# Substitutions in a minibinder against a bacterial putative esterase

The starting design is a 71-residue minibinder that lays two helices against its target, a bacterial putative esterase.

Starting design: SPNMTLKDFLELLIRVVEEAMDAGLAELRRETGDYSDPDEVDDEVGAVQMPFFNAAIRGAVLEYKKALRNQ

Target: MGHIGIEFIEKGSDFLRATLPVDQRTVQPMGILHGGASVVLAETLGSVASHLAIDDTHYAVGLEINANHIKSAREGLVTGMVTTVHLGKRTHVWDISIRNGKNQLICVSRLTMAILVVS

Folding the sequences together gives this model.
């Protein structure tokens, strides 16, 4: 069973950062980081961020995500950073940027999480 | 979880995400194709539906918050 290799590396008061390796687990057949792996990293960051922001009477589920892939990555690590766009009672909106080791933008993503009451 | 530090929490998240993600990533690769081309980005990529994933993340976060209140 292969693990995709996401690692959470830093948490601040208003951000969270995690890395994703660019290797055989995450590349498409031509050897560049698969766009879907970037989307998985983005949704992961947003889910953690939403759950950190809500109390135990609620839970969060992904409602919608989009992504723009800006630059190819072929090796090393990419780092995702999630920051807040909107923290509503029923909806959170997260901004995720994904960058390579030279701090160049690989992907930008916006994630909407629905906030639901535990029944 | 009597003593969960921030480092312990981040490590728990890694394990939780890895266990929940294997089936989701395999399905995503079959469905989405290659999104790494900047000229092929589109808005039709919906949210990845990984319901056990969100529940596992919630569990880890609640444990961490409980540990913080006990410090």
């Amino acid at each position: 069973m292969g693990h995709i290799g996401i690692e959470f590396i830093e948490k601040g008061s208003d951000f969270l950062r995690a890395t994703l390796p660019v290797d055989q687990r995450t590349v498409q057949p031509m050897g560049i980081l698969h766009g879907g792996a970037s989307v998985v990293l983005a949704e992961t960051l947003g889910s953690v961020a939403s759950h950190l922001a809500i109390d135990d009477t609620h839970y969060a589920v992904g409602l919608e995500i989009n992504a723009n892939h800006i630059k190819s990555a072929r090796e090393g690590l990419v780092t995702g950073m999630v920051t807040t766009v909107h923290l509503g009672k029923r909806t959170h909106v997260w901004d995720i940027s994904i960058r390579n080791g030279k701090n160049q933008l690989i992907c930008v993503s916006r994630l909407t999480m629905a906030i639901l009451v535990v029944s | 979880s009597p003593n969960m530090t921030l480092k312990d929490f981040l490590e728990l998240l890694i394990r939780v995400v890895e266990e929940a993600m294997d089936a989701g990533l395999a399905e995503l690769r079959r469905e989405t194709g290659d999104y790494s081309d900047p000229d092929e980005v589109d808005d039709e990529v919906g949210a990845v539906q990984m319901p056990f994933f969100n529940a596992a993340i919630r569990g880890a976060v609640l444990e961490y918050k409980k540990a913080l209140r006990n410090q």

On binder helix 1, L10, L13 and V17 gather around target F8, while E18 and M21 reach the target's N-terminal loop at H3 and I4. On helix 2, binder F53, N54, I57 and V61 follow the target helix from T44 to L52, and binder R58 and K65 hydrogen-bond to the target backbone around that helix's end.

All structures and outcomes here are computed, and none is measured in a laboratory. Each candidate is built on and compared with the parent sequence, the best design so far.

1. Is L25F tolerated without loss of affinity? Result: Yes, predicted affinity is about unchanged. Binder L25, in helix 1, has no steady contact with the target, whereas the larger phenylalanine reaches target I4 and A37. The added packing brings no clear benefit, and the substitution is not kept.

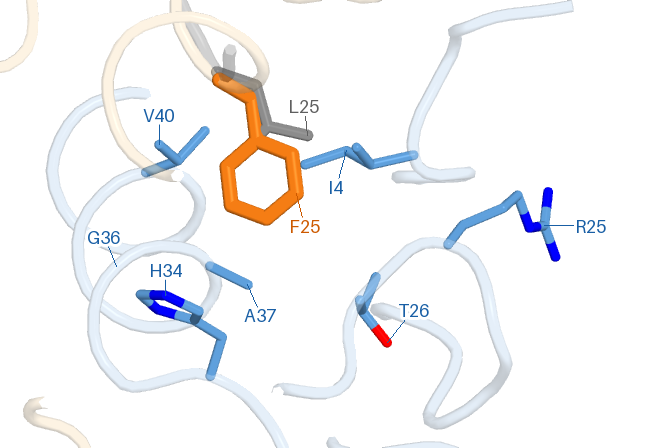
L25F, with the old side chain in gray, the new one in orange, and nearby target residues, including I4 and A37, in blue. In every panel, a dashed line is a polar contact in that particular model; some don't hold up in repeat predictions, and the text doesn't count them.

2. Could F9M, D22G and A47L cost the binder some of its grip on the target? Result: No, the modelled grip stays much as before. In helix 1, M9 loses the packing on target L52, and G22 gives up a faint touch on the N-terminal loop. In helix 2, L47 gains packing on target V40 and a backbone hydrogen bond to target E43. Other contacts come and go, including the loss of binder N54's bond to target S47. Gains may offset losses, and the parent sequence stands.

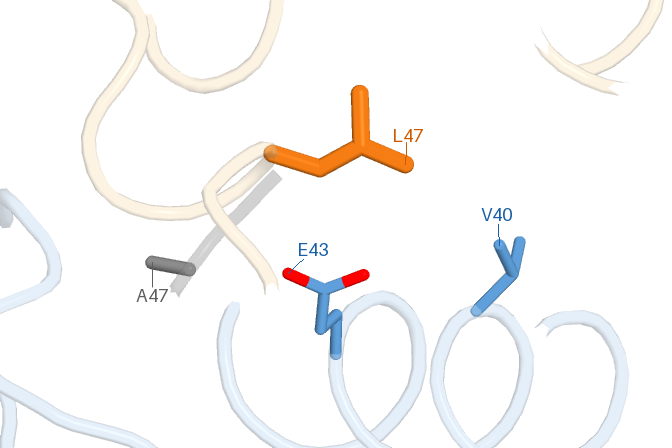
A47L beside target V40 and E43, with the old binder laid onto the new pose.

3. Does L25I leave the binder's affinity intact? Result: Yes, computed affinity is intact. Neither leucine nor its isomer holds a steady target contact here, which probably explains why the change in branching matters little. Leucine stays.

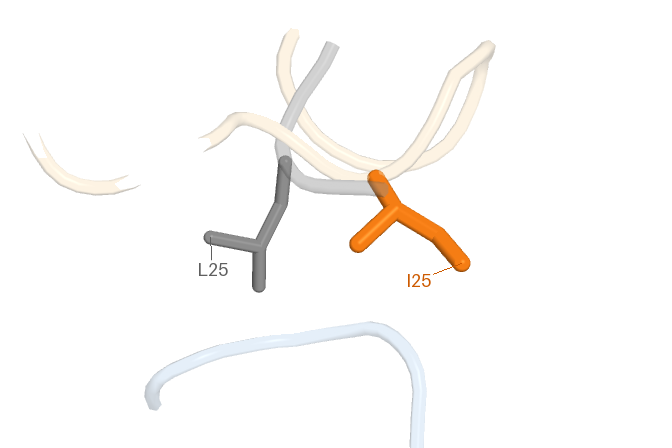
L25I, with the old binder laid onto the new pose and no target residue close enough to draw.

4. Is the candidate with L10K, D22Q and V48N a weaker or stronger partner for the target? Result: Weaker, by prediction. In the parent sequence, L10 rests on target F8, D22 grazes the N-terminal loop, and binder V48 has no steady contact. The candidate cannot be placed reliably, so its contacts are unknown. A charged lysine beside the aromatic F8 is a plausible cost, but no substitution is tested separately. All three are dropped.

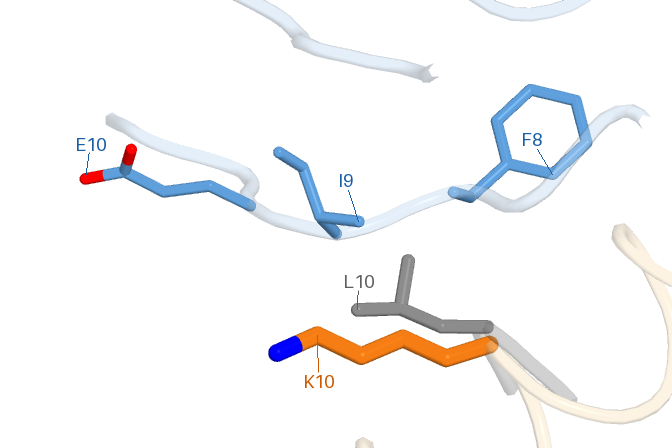
L10K near target F8, I9 and E10, with the candidate laid onto the earlier pose.

5. Is M21Q tolerated without loss of affinity? Result: Yes, and predicted affinity even improves greatly. Binder M21, in helix 1, packs against target I4 and V40. Glutamine instead lies against target H3 and I4 and hydrogen-bonds to the I4 backbone, suggesting that an amide suits this loop better than a nonpolar side chain. The pose also shifts: binder L10 gains target E10, while binder F53 and I57 lose packing on target T44 and H51, respectively. The new bond may therefore be only part of the reason. M21Q is carried forward.

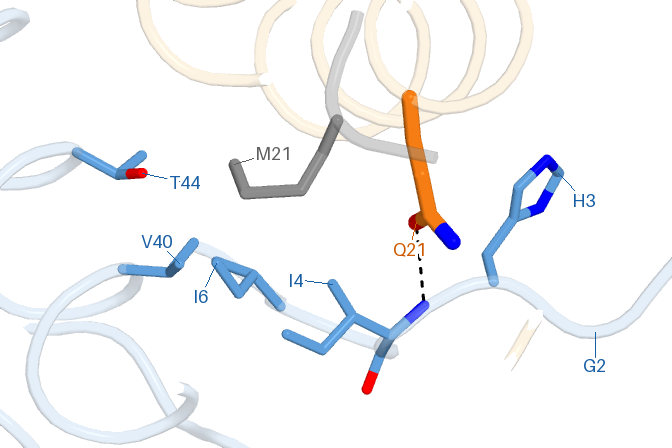
M21Q among target residues including H3, I4 and V40.

6. Could F53V loosen the binder's grip? Result: No, the predicted grip tightens. Binder F53, in helix 2, now only brushes target V40 and T44, and valine only brushes T44. Elsewhere, binder V17 gains packing on target T44 and binder D22 bonds to the backbone of target G2 and H3, although binder Q21 loses its packing on I4. Removing an underused ring may let helix 1 settle more favorably. F53V joins the parent sequence.

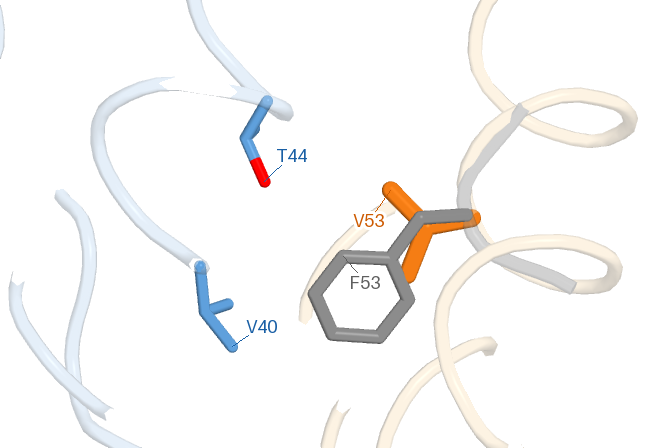
F53V beside target V40 and T44.

7. Do D22Q, I57H and K65I leave affinity intact? Result: No, predicted affinity drops sharply. In the parent sequence, D22 bonds to target G2 and H3, I57 sits against target S47, V48 and H51, and K65 bonds to the backbone of target H51, L52 and I54. No reliable pose emerges for the candidate. Isoleucine cannot replace lysine's side-chain hydrogen bonds, and histidine may fit poorly at position 57, but their effects cannot be separated. None of the three is kept.

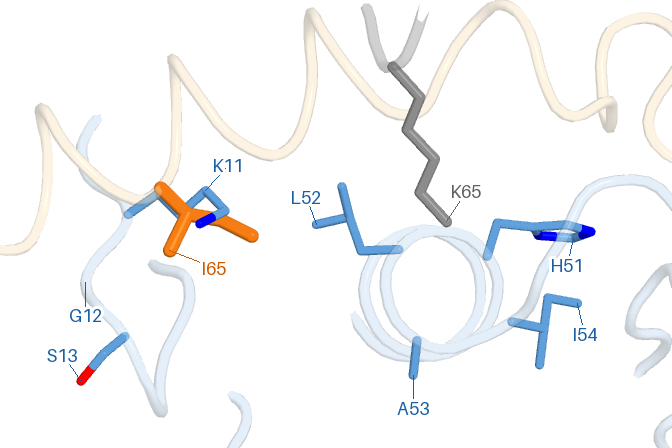
K65I near target H51, L52 and I54, with the candidate laid onto the earlier pose.

8. Do L28Y, D39S and D42L make a weaker or stronger partner? Result: Stronger, the prediction suggests. Binder position 28 has no steady contact in either the parent sequence or the candidate, and loop position 39 only skims the target as either residue. In helix 2, D42 hardly reaches target H34, whereas L42 packs against H34, G36 and A37. This nonpolar contact is a likely contributor, though it is not tested alone and the removal of negative charge could also matter. All three substitutions are carried forward.

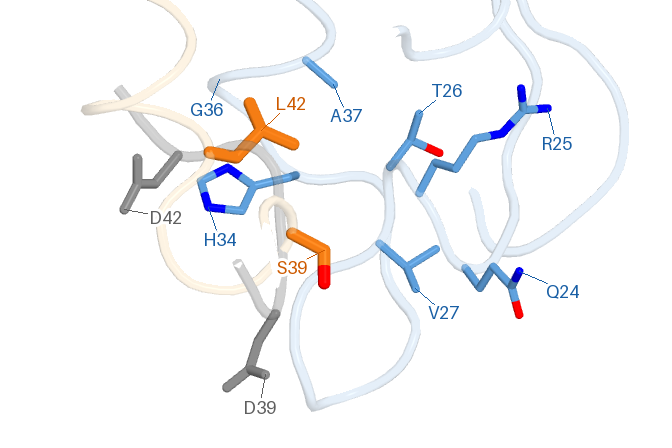
D42L and D39S with target residues including Q24, H34, G36 and A37.

9. Is V17I tolerated without loss of affinity? Result: Yes, with computed affinity about the same. Binder V17, in helix 1, touches target F8 and T44. Isoleucine keeps only F8, and binder L10 loses target I9. The extra carbon seems to be accommodated without adding anything useful, so valine stays.

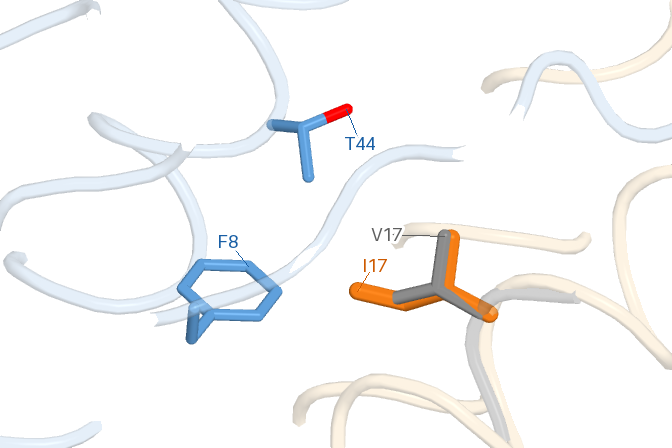
V17I beside target F8 and T44.

10. Could I14T, E18A and L42M cost the binder some grip? Result: No, the expected grip is much the same. Binder T14 keeps target E7 and trades packing on target F8 for a hydrogen bond to its backbone. A18 still touches target H3, and M42 adds target T26 to leucine's contacts. Each position retains its partners, which may explain the even outcome. The parent sequence is unchanged.

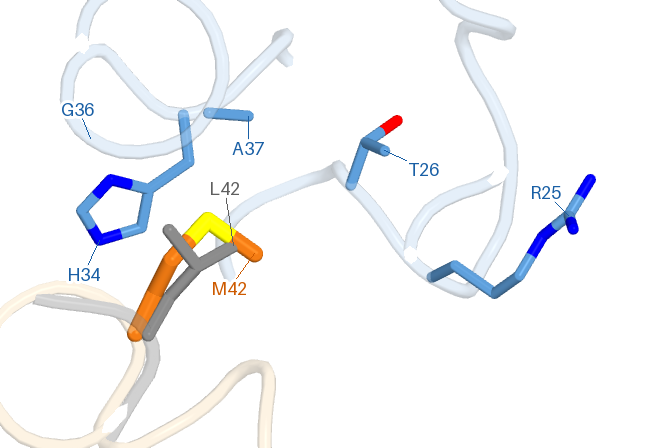
L42M with target residues including T26, H34, G36 and A37.

11. Does I57W leave the binder's affinity intact? Result: No, modelled affinity falls steeply. Binder I57, in helix 2, nestles against T44, S47, V48 and H51 of the target helix. With tryptophan, the binder has no dependable placement. The large indole ring probably cannot fit where the helices meet so closely, and crowding here could also contribute to the outcome of candidate 7. Isoleucine is retained.

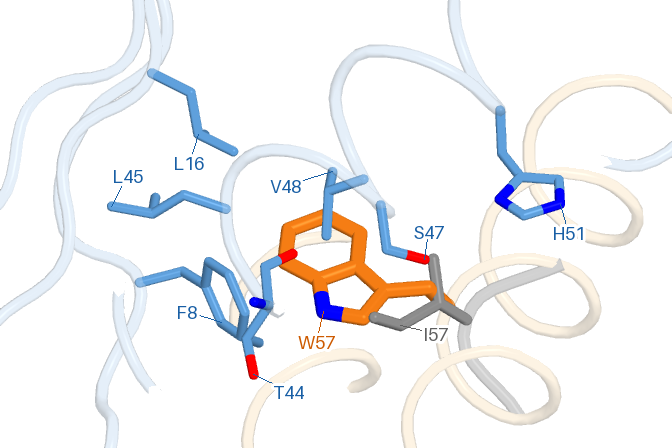
I57W near target T44, S47, V48 and H51, with the candidate laid onto the earlier pose.

12. Is the L10F candidate a weaker or stronger partner? Result: Apparently neither, as modelled. Binder L10 lies along the target strand at F8, I9 and E10. Phenylalanine keeps these and adds target K11 and L16, while binder V17 loses target T44. The site seems to have room for a larger hydrophobic group without rewarding it, and L10F is not adopted.

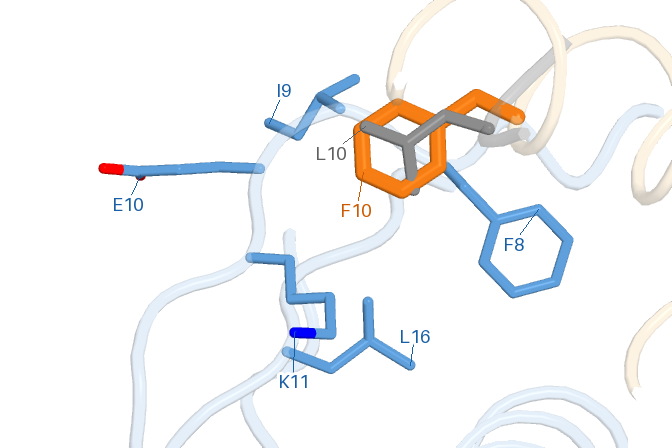
L10F with target F8, I9, E10, K11 and L16.

13. Is E18H tolerated without loss of affinity? Result: Yes, predicted affinity holds about level. Like glutamate, histidine at this helix 1 position leans on target H3, and it also contacts target G5 and bonds to the I6 backbone. Binder S39 gains target R25, but binder D22 loses its packing and side-chain bond with H3. The exchange appears to balance out, and E18 remains.

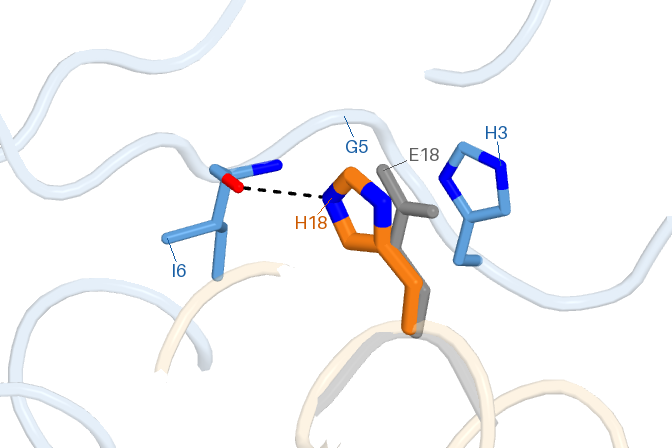
E18H beside target H3, G5 and I6.

14. Could D22H weaken the binder's hold on the target? Result: No, the computed hold stays much as before. Binder D22 hydrogen-bonds to the backbone of target G2 and H3 and to the H3 side chain. Histidine packs against both residues without those bonds, and binder V17 loses target T44. The aspartate's bonds thus seem dispensable, at least when packing replaces them. The parent sequence stands.

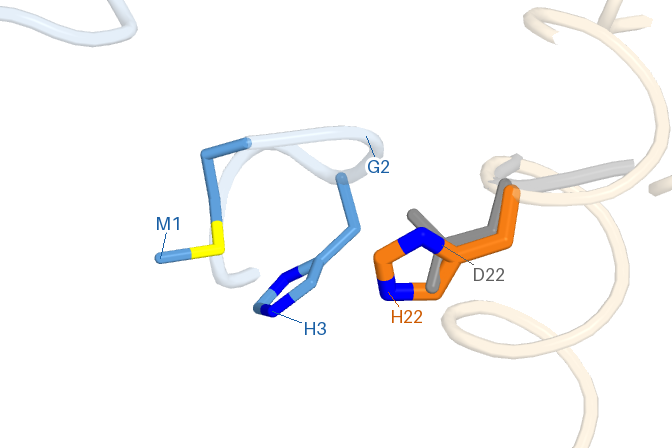
D22H beside target M1, G2 and H3.

15. Does I14V leave affinity intact? Result: Yes, predicted affinity is essentially intact. Binder I14, in helix 1, covers target E7 and F8, while the shorter valine reaches only E7. Binder L10 and V17 lose target I9 and T44, respectively, and binder E18 comes close to the like-charged target E7. These contacts do not explain the absence of a penalty. I14V is not carried forward.

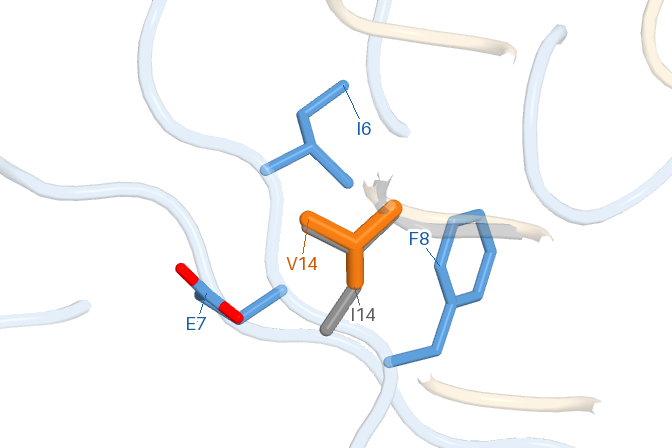
I14V beside target I6, E7 and F8.

16. Is the N54F candidate a weaker or stronger partner? Result: Neither, according to the prediction. Binder N54, in helix 2, hydrogen-bonds to target S47 and the backbone of target A60. Phenylalanine instead spreads over target E43, S47, V61, G62 and M113. Broader packing plausibly compensates for the lost polar bonds, and the parent sequence keeps asparagine.

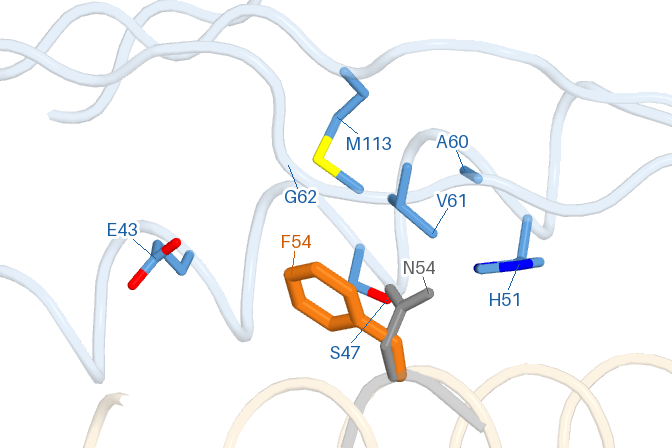
N54F among target residues including E43, S47, A60, V61 and M113.

17. Are L6D, I14T and L42M tolerated without loss of affinity? Result: Yes, modelled affinity is about unchanged. In helix 1, D6 replaces leucine's packing on target K11 with a salt bridge, and binder F9 and Y64 also engage that lysine. T14 and M42 repeat their contacts from candidate 10. The charge pair may yield little because both partners must shed water to form it. None of these substitutions is kept.

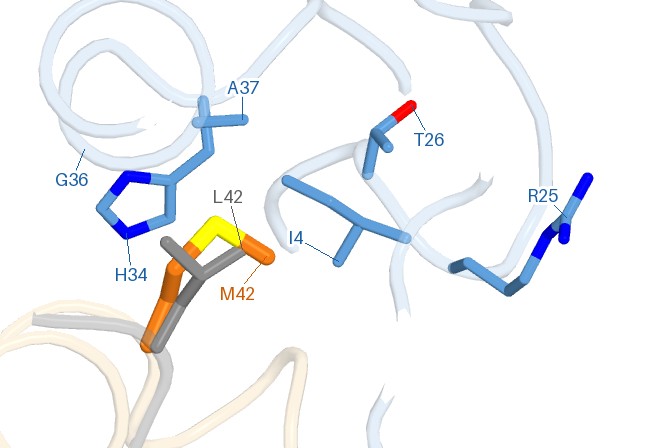
L42M with target I4, R25, T26, H34, G36 and A37.

18. Could D22E cost the binder some of its grip? Result: No, the predicted grip is about as before. The longer glutamate keeps a bond to the backbone of target G2 and packs there, but gives up aspartate's contacts with target H3. As with D22H, the loop seems to accept more than one arrangement. D22 stays.

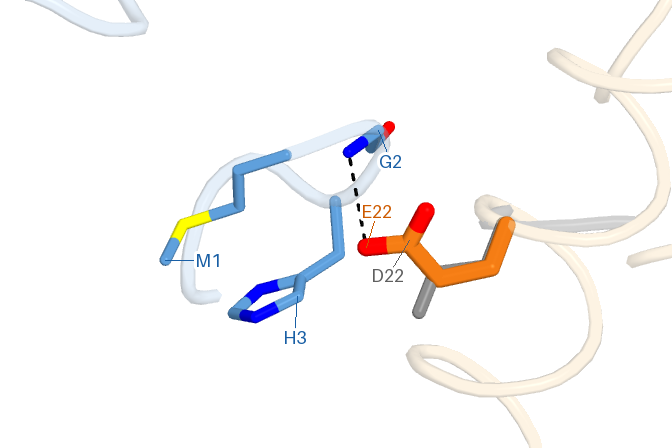
D22E beside target M1, G2 and H3.

The best design overall is candidate 8, which carries M21Q, L28Y, D39S, D42L and F53V. Its interface is modelled with confidence, and it is predicted to bind far better than the starting design.

Final design: SPNMTLKDFLELLIRVVEEAQDAGLAEYRRETGDYSDPSEVLDEVGAVQMPFVNAAIRGAVLEYKKALRNQ

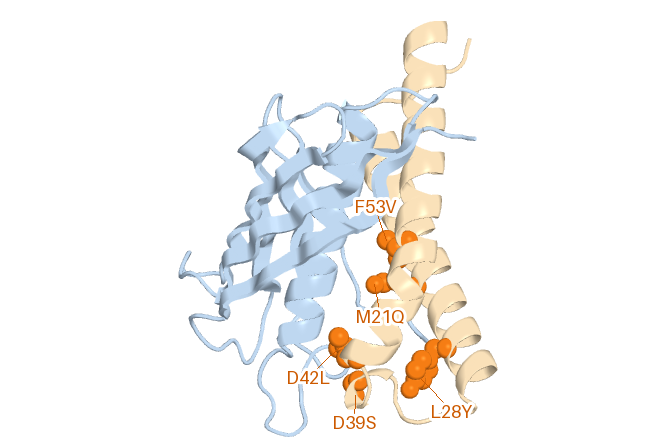
The whole final complex, with the target in pale blue, the binder in pale orange, and side chains that differ from the start as orange spheres.

Against this target, the predictions favor a hydrophobic center flanked by polar groups that reach the target backbone. Binder L10, L13, I14 and V17 surround target F8, while binder F9, I57 and V61 lie along the target helix. Position 57 appears to need a compact aliphatic side chain, whereas positions 10, 14 and 17 accept modest changes in size. At position 53, valine is favored over phenylalanine.

At the target's N-terminal loop, the clearest predicted preference is for glutamine at binder position 21, bonded to the backbone of target I4. At the other end, binder R58 and K65 supply hydrogen bonds to the target backbone, though neither is tested alone. Leucine or methionine at binder position 42 covers target H34, G36 and A37, in designs that also carry Y28 and S39.

The predictions argue against a bulky ring at position 57 and, less certainly, against a charge at position 10 or the loss of lysine at position 65. Binder positions 6, 18, 22, 25 and 54 accept alternatives, but extra contacts there do not by themselves raise predicted affinity.